# Exploring mutations in a minibinder against a Salmonella regulator

Our target is a protein from Salmonella enterica known as Regulator, possibly just one domain of it.

Here is the target's sequence: MKESYIKIMSFLLKNKENKLAPAQTREIADAAGLSIYQARQHLEYLCAAGLVRKISSGRGRSACWRLIC

And here is our starting minibinder: VSREAFERIVSRLRSIIERFEEMAREGSSAAAEALRLYRDSLARMERAAERGEFDEELFARGRNYVKFYRFFVQNQ

The predicted pose of the binder on its target:
């Protein structure tokens, strides 16, 4: 459980360092070894904690996420 | 943000990094990964403090990293 939060944040930091586009929830789930449902729960918690920002890509689009700088 | 409040967070981040270093030496891969995040936050805050720039966004980020550490430790 705690390891998956760290995996998510480390993945997002690596994305930021490589100047990649904000990561989709599915991409984060794959990187952290989580289901999409689990990844979303983790990301919502991190977002509420002020560590991650949710980026809407438009109505009906998958959410993207980035590490708060 | 006051210098005192900012430097309190810097001090707490230093202490947390020492704890993560101990945990990483004991084999925690999560602690080893966390070190990159926490060292980055600390370095940014230290550079800002050297310039007398007690940035509110850096302060808030540091406070959230302290809160996240408490969550991490309490759910061991």

All the structures and outcomes we discuss are computed predictions, and none has been tested by experiment.

## 1. L37I

We begin in the binder's second helix. The L37I variant looks, in the prediction, like neither a better nor a worse binder than the starting design. Leucine rests against the target's L13, while isoleucine also reaches its M9 and S10. Touching more residues brings no clear benefit here, so we keep L37.

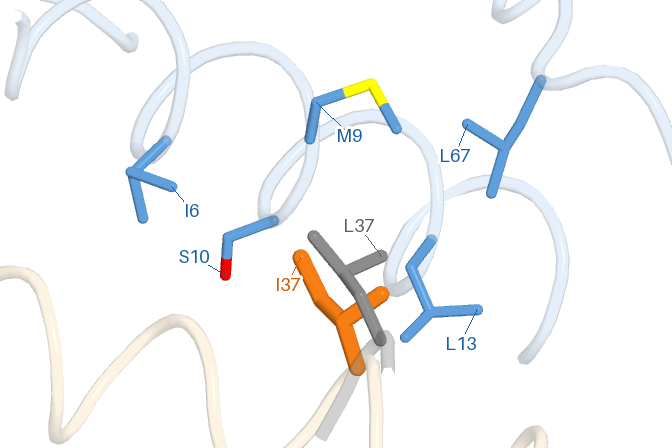
Here is L37I, with the old side chain in gray, the new one in orange, and the target's I6, M9, S10, L13 and L67 in blue. Throughout, dashed lines are the polar contacts of just the one model drawn; the discussion ignores those that don't recur across predictions.

## 2. I16T

I16T, in the binder's first helix, appears inconsequential for predicted binding. Neither side chain makes lasting contact with the target. Elsewhere, the binder's L37 loses its contact with the target's L13, apparently at little cost. We stay with the starting design.

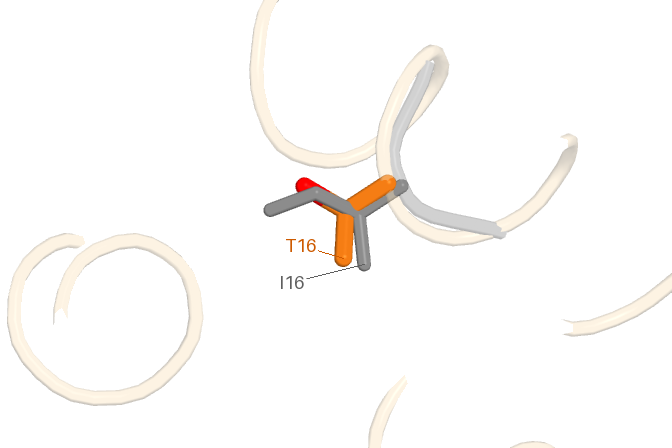
For I16T, the old binder is laid onto the new pose, with no target residue near enough to draw.

## 3. N64F

Now to the third helix, where N64F greatly strengthens predicted binding to the target. Asparagine only grazes the target's L51. Phenylalanine settles against that leucine along with the target's M9, L67 and C69.

Think about what those residues offer: a largely nonpolar surface, poorly matched to a small polar amide. An aromatic ring can cover it and shield it from water, which probably explains the gain. This becomes the best design so far.

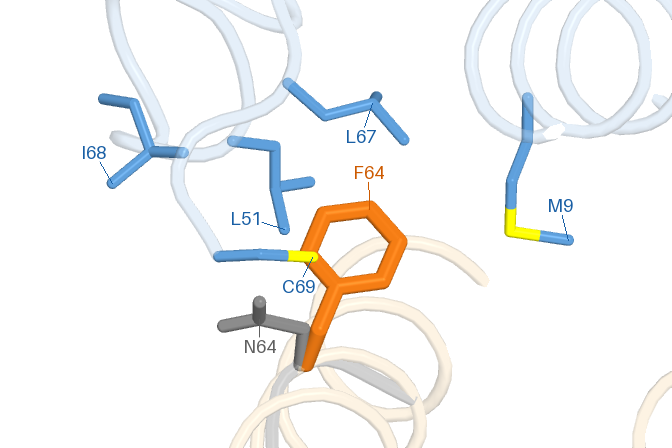
N64F is shown with the target's M9, L51, L67, I68 and C69, the old binder overlaid on the new pose.

## 4. A60I

When A60I is introduced one helical turn away, the modelled complex is about as tight as with the best design so far. Alanine hardly reaches the target's C69, whereas the larger isoleucine lies against it. Perhaps that adds little because the binder's F64 already contacts this cysteine. We keep A60.

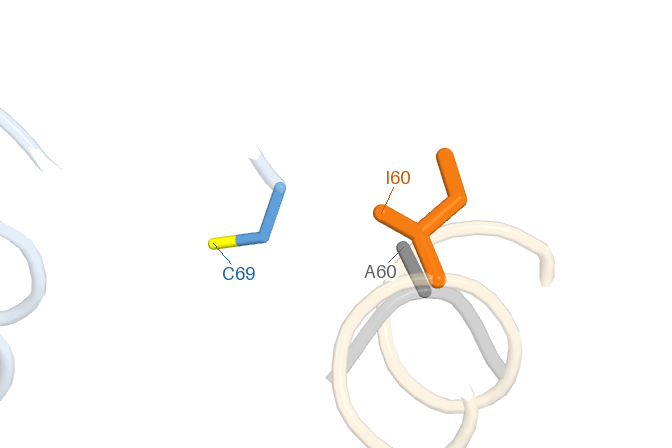
Here we see A60I beside the target's C69.

## 5. E33L

The prediction for E33L, in the second helix, places it above the best design so far. Glutamate touches the target's I6, but it also brings a negative charge close to the target's E3. Leucine is uncharged and sits against that same E3, so relief of repulsion is a likely explanation. A salt bridge also appears between the binder's R44 and the target's E17, and may contribute. We carry E33L forward alongside N64F.

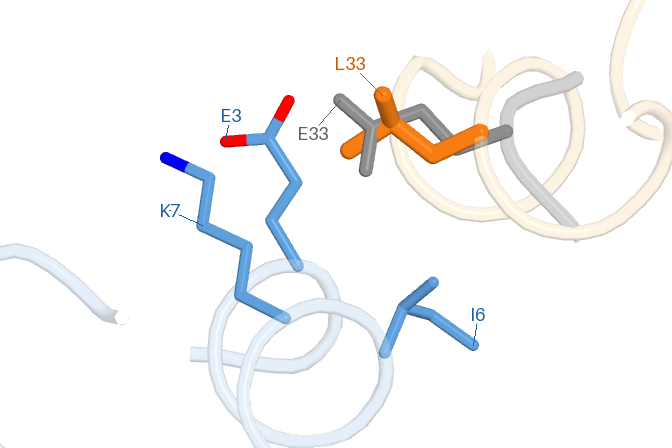
This view shows E33L with the target's E3, I6 and K7.

## 6. E50A

E50A, further along the second helix, is classed by the prediction as affinity-neutral against the best design so far. Again we remove a negative charge, but here neither glutamate nor alanine holds any consistent contact with the target, so there is presumably no repulsion to relieve. E50 stays.

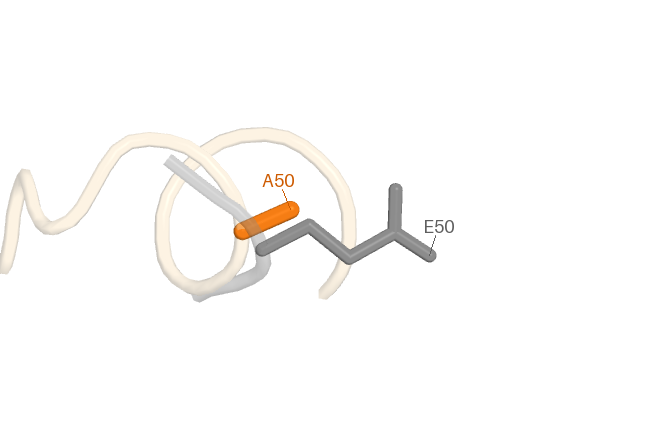
E50A is shown with no target residue in drawing range.

## 7. A30G and K67R

The variant with A30G in the second helix and K67R in the third looks like a worse predicted binder than the best design so far. Alanine fits against the target's K2 and E3, while glycine only skims its E3 and I6. Lysine hydrogen-bonds to the target's backbone at G50 and leans on its L51. Arginine keeps both and adds a bond to the backbone of the target's I68. Meanwhile, the binder's F68 loses touch with the target's L51.

Glycine removes packing and tends to destabilize helices, so it is a plausible culprit, but the mutations come together and we cannot be sure. We drop this pair.

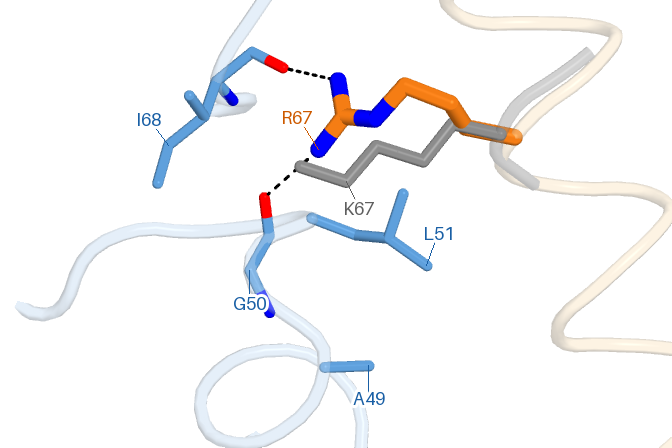
Here is K67R near the target's A49, G50, L51 and I68.

## 8. Q76W

Q76W, in the loop that ends the binder, appears detrimental to predicted binding relative to the best design so far. Glutamine lies against the target's K2. Tryptophan keeps that contact and adds the target's Y5, and the binder's N75 now meets the target's Y45. These added contacts do not explain the setback. We keep Q76.

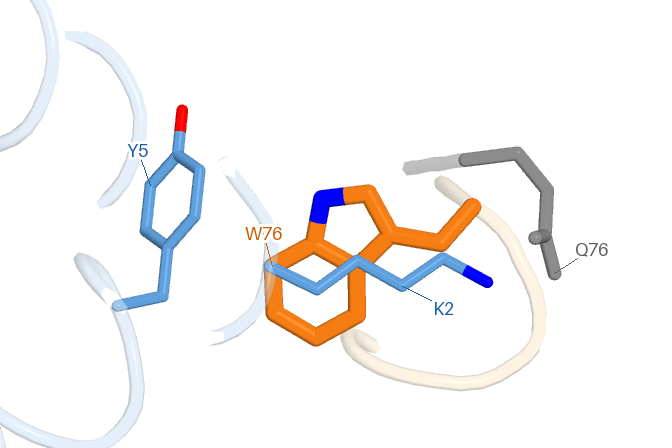
We see Q76W with the target's K2 and Y5.

## 9. Q76H

At the same position, Q76H leaves predicted binding essentially unchanged from the best design so far. Histidine rests on the target's K2 just as glutamine does. One medium-sized polar side chain seems to stand in for another, and we leave the mutation behind.

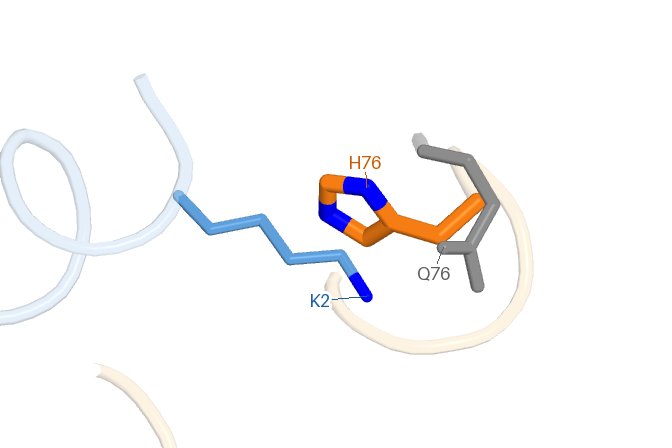
This is Q76H next to the target's K2.

## 10. Q76D

When Q76D is introduced, the computed complex is neither clearly tighter nor weaker than with the best design so far. Glutamine's packing against the target's K2 gives way to a salt bridge from aspartate. At a chain end, the cost of shedding water and restricting motion may cancel that attraction. Q76 stays again.

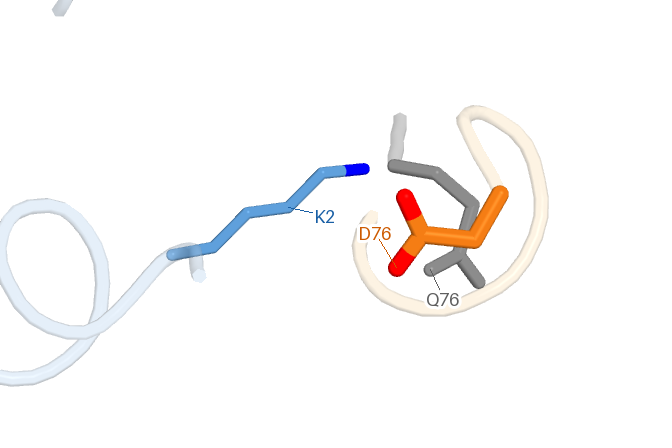
Q76D is drawn alongside the target's K2.

## 11. R61I and K67R

Modelling R61I and K67R together, both in the third helix, places the variant above the best design so far. The binder's R61 contacts the target's E17 and forms a salt bridge with it, whereas isoleucine merely brushes the target's L13, K16 and E17. At binder position 67, arginine keeps the hydrogen bond to the target's G50 backbone, adds one to its I68 backbone, and gives up lysine's contact with its L51.

Elsewhere, the binder's N75 gains packing and a hydrogen bond with the target's Y45. The binder's R44 loses its salt bridge to the target's E17, and the binder's F68 parts from the target's L51.

Arginine's broad tip can bridge backbone carbonyls, which may help. But remember that K67R also appears in the weaker variant 7, and neither mutation is tried alone. We credit the pair and carry both forward.

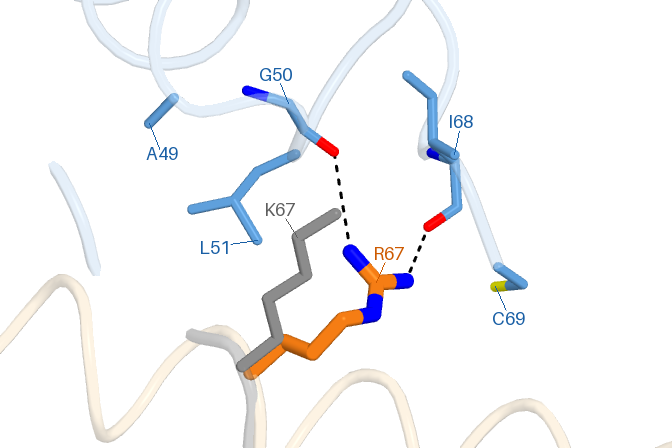
K67R appears here with the target's A49, G50, L51, I68 and C69.

## 12. L37Q and F68M

L37Q in the second helix, paired with F68M in the third, is predicted to be strongly affinity-reducing against the best design so far. Glutamine keeps leucine's contact with the target's S10 and adds a hydrogen bond to it. Phenylalanine, though, spans the target's Y5, I6 and M9, and methionine retains only M9.

The binder's Y65 and F72 also lose the target's M9 and I6, respectively, although its F64 gains the target's L13. Loss of aromatic packing is a likely cause, but a cost from L37Q remains possible. We take neither.

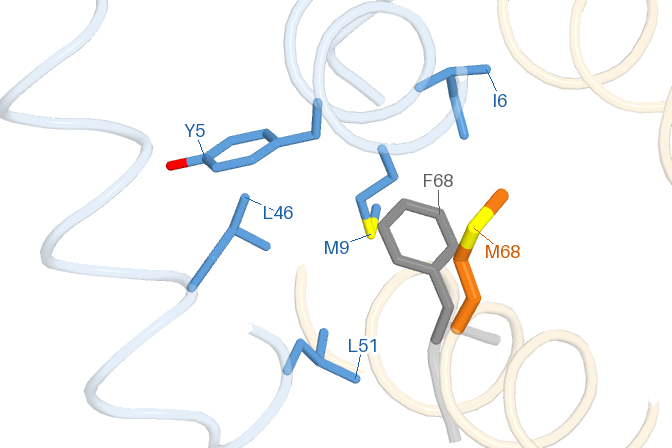
Here F68M is shown among the target's Y5, I6, M9, L46 and L51.

## 13. A34P and L37A

The variant with A34P and L37A, both in the second helix, looks far worse in predicted binding than the best design so far. The binder's A34 lightly touches the target's I6, and proline makes only glancing contact with its I6, S10 and L13. Shrinking the binder's L37 to alanine exchanges contact with the target's S10 for L13.

The whole pose shifts. The binder loses hydrogen bonds to the target's E3 and I68 and a contact with its Y5, while new contacts include a salt bridge from the binder's R36 to the target's E17. Proline may distort the helix, and the smaller alanine may let it slide. We discard both.

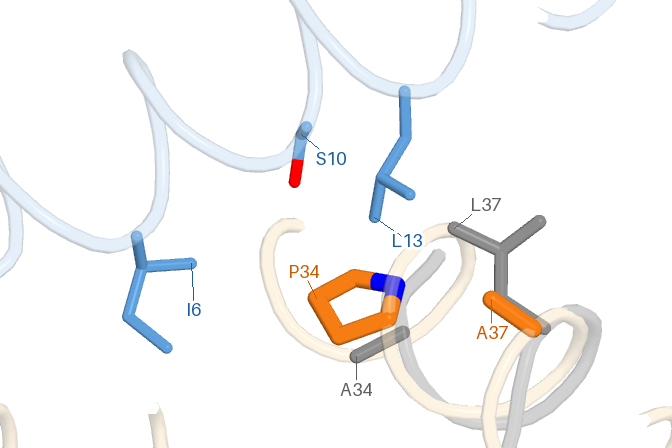
L37A and A34P are shown with the target's I6, S10 and L13, the old binder laid onto the new pose.

## 14. I61T and F64S

I61T with F64S, in the third helix, appears highly detrimental to predicted binding compared with the best design so far. Threonine, like isoleucine, only skims the target's L13, K16 and E17. Serine hydrogen-bonds to the target's I68 backbone but gives up the ring's packing against its M9, L51, L67 and C69. The binder's Y65 also loses the target's M9, while its R44 regains the salt bridge to the target's E17.

Given variant 3, the missing ring is our main suspect, though I61T may contribute. Neither is kept.

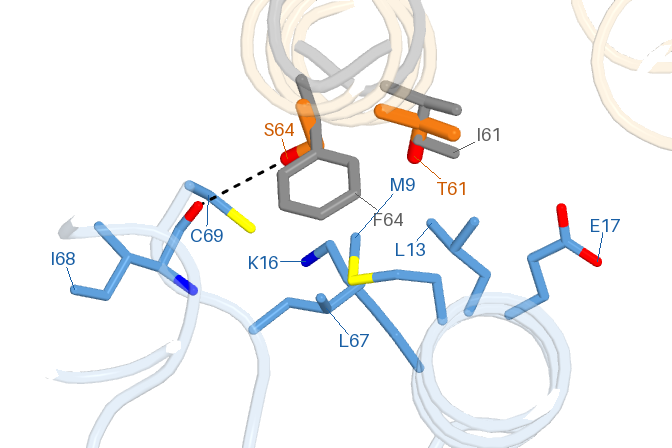
We see F64S and I61T with the target's M9, L13, K16, E17, L67, I68 and C69.

## 15. Y65N and N75S

Y65N and N75S, also in the third helix, together leave predicted binding about level with the best design so far. Tyrosine's packing against the target's M9 and L13 fades to a light touch with asparagine. At binder position 75, serine preserves the backbone hydrogen bond with the target's K2 but loses both packing and a hydrogen bond with its Y45. Those lost contacts seem dispensable, but with no gain we adopt neither mutation.

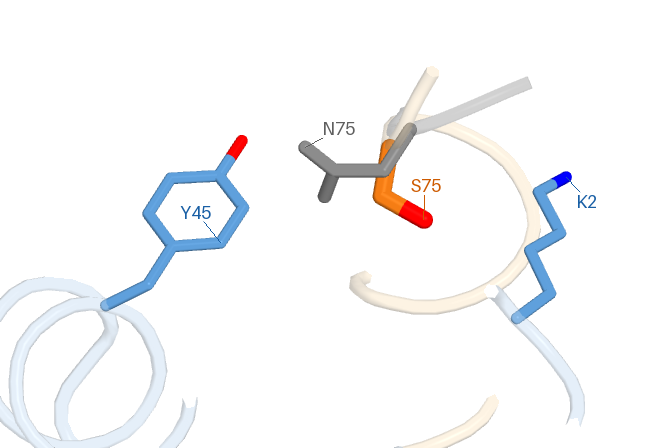
This view shows N75S with the target's K2 and Y45.

## 16. F64Y and F71M

When F64Y and F71M are introduced into the third helix, the modelled complex is far weaker than with the best design so far. Tyrosine keeps all the partners of the binder's F64, adds the target's I68, and hydrogen-bonds to its L51 backbone. Methionine keeps the contacts of the binder's F71 with the target's Y5, Y45, L46 and L51, losing only A49.

Such modest changes hardly explain so large a drop. Burying a hydroxyl may be costly, or flexible methionine may replace a rigid ring poorly. We set both aside.

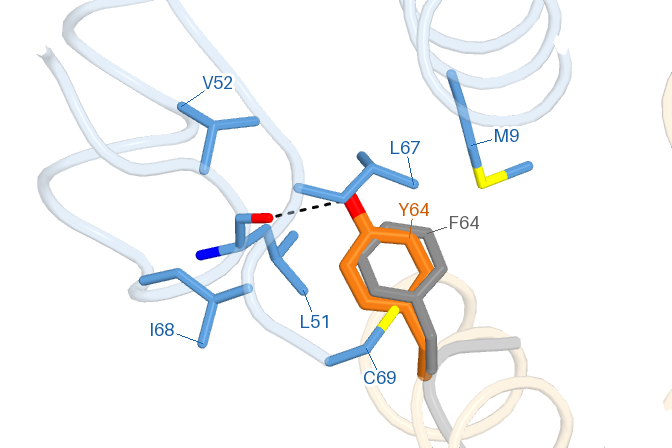
F64Y is drawn with the target's M9, L51, V52, L67, I68 and C69.

## What this target wants from a binder

The best design overall is variant 11, carrying E33L, R61I, N64F and K67R. It is predicted to bind far better than the start, with a confidently modelled interface.

Here is its sequence: VSREAFERIVSRLRSIIERFEEMAREGSSAAALALRLYRDSLARMERAAERGEFDEELFAIGRFYVRFYRFFVQNQ

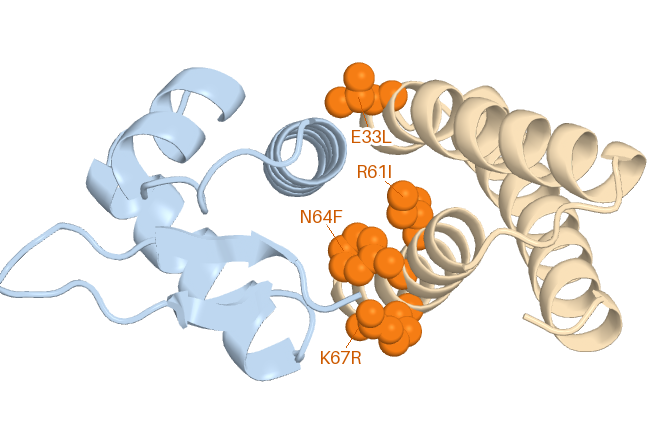
The whole final complex shows the target in pale blue, the binder in pale orange, and side chains that differ from the start as orange spheres.

So what do the predictions favor? Above all, they favor an aromatic face on the binder's third helix. The clearest case is F64, against the target's M9, L51, L67 and C69. The binder's F68 covers the target's Y5, I6 and M9, and the binder's F71 covers the target's Y5, Y45, L46, A49 and L51. Phenylalanine seems preferable to methionine at both, though that evidence comes from paired mutations.

Around this face, the predictions favor an uncharged leucine at binder position 33, near the target's E3, and the binder's I61 together with R67, which bonds to the target's backbone. Binder positions 16, 50, 60, 65 and 75 tolerate the changes tried.

They argue against tryptophan at the binder's end and, more tentatively, against glycine at 30, proline at 34, and serine or tyrosine at 64. An extra hydrogen bond or salt bridge is no guarantee of better predicted binding, so preserve the nonpolar packing first.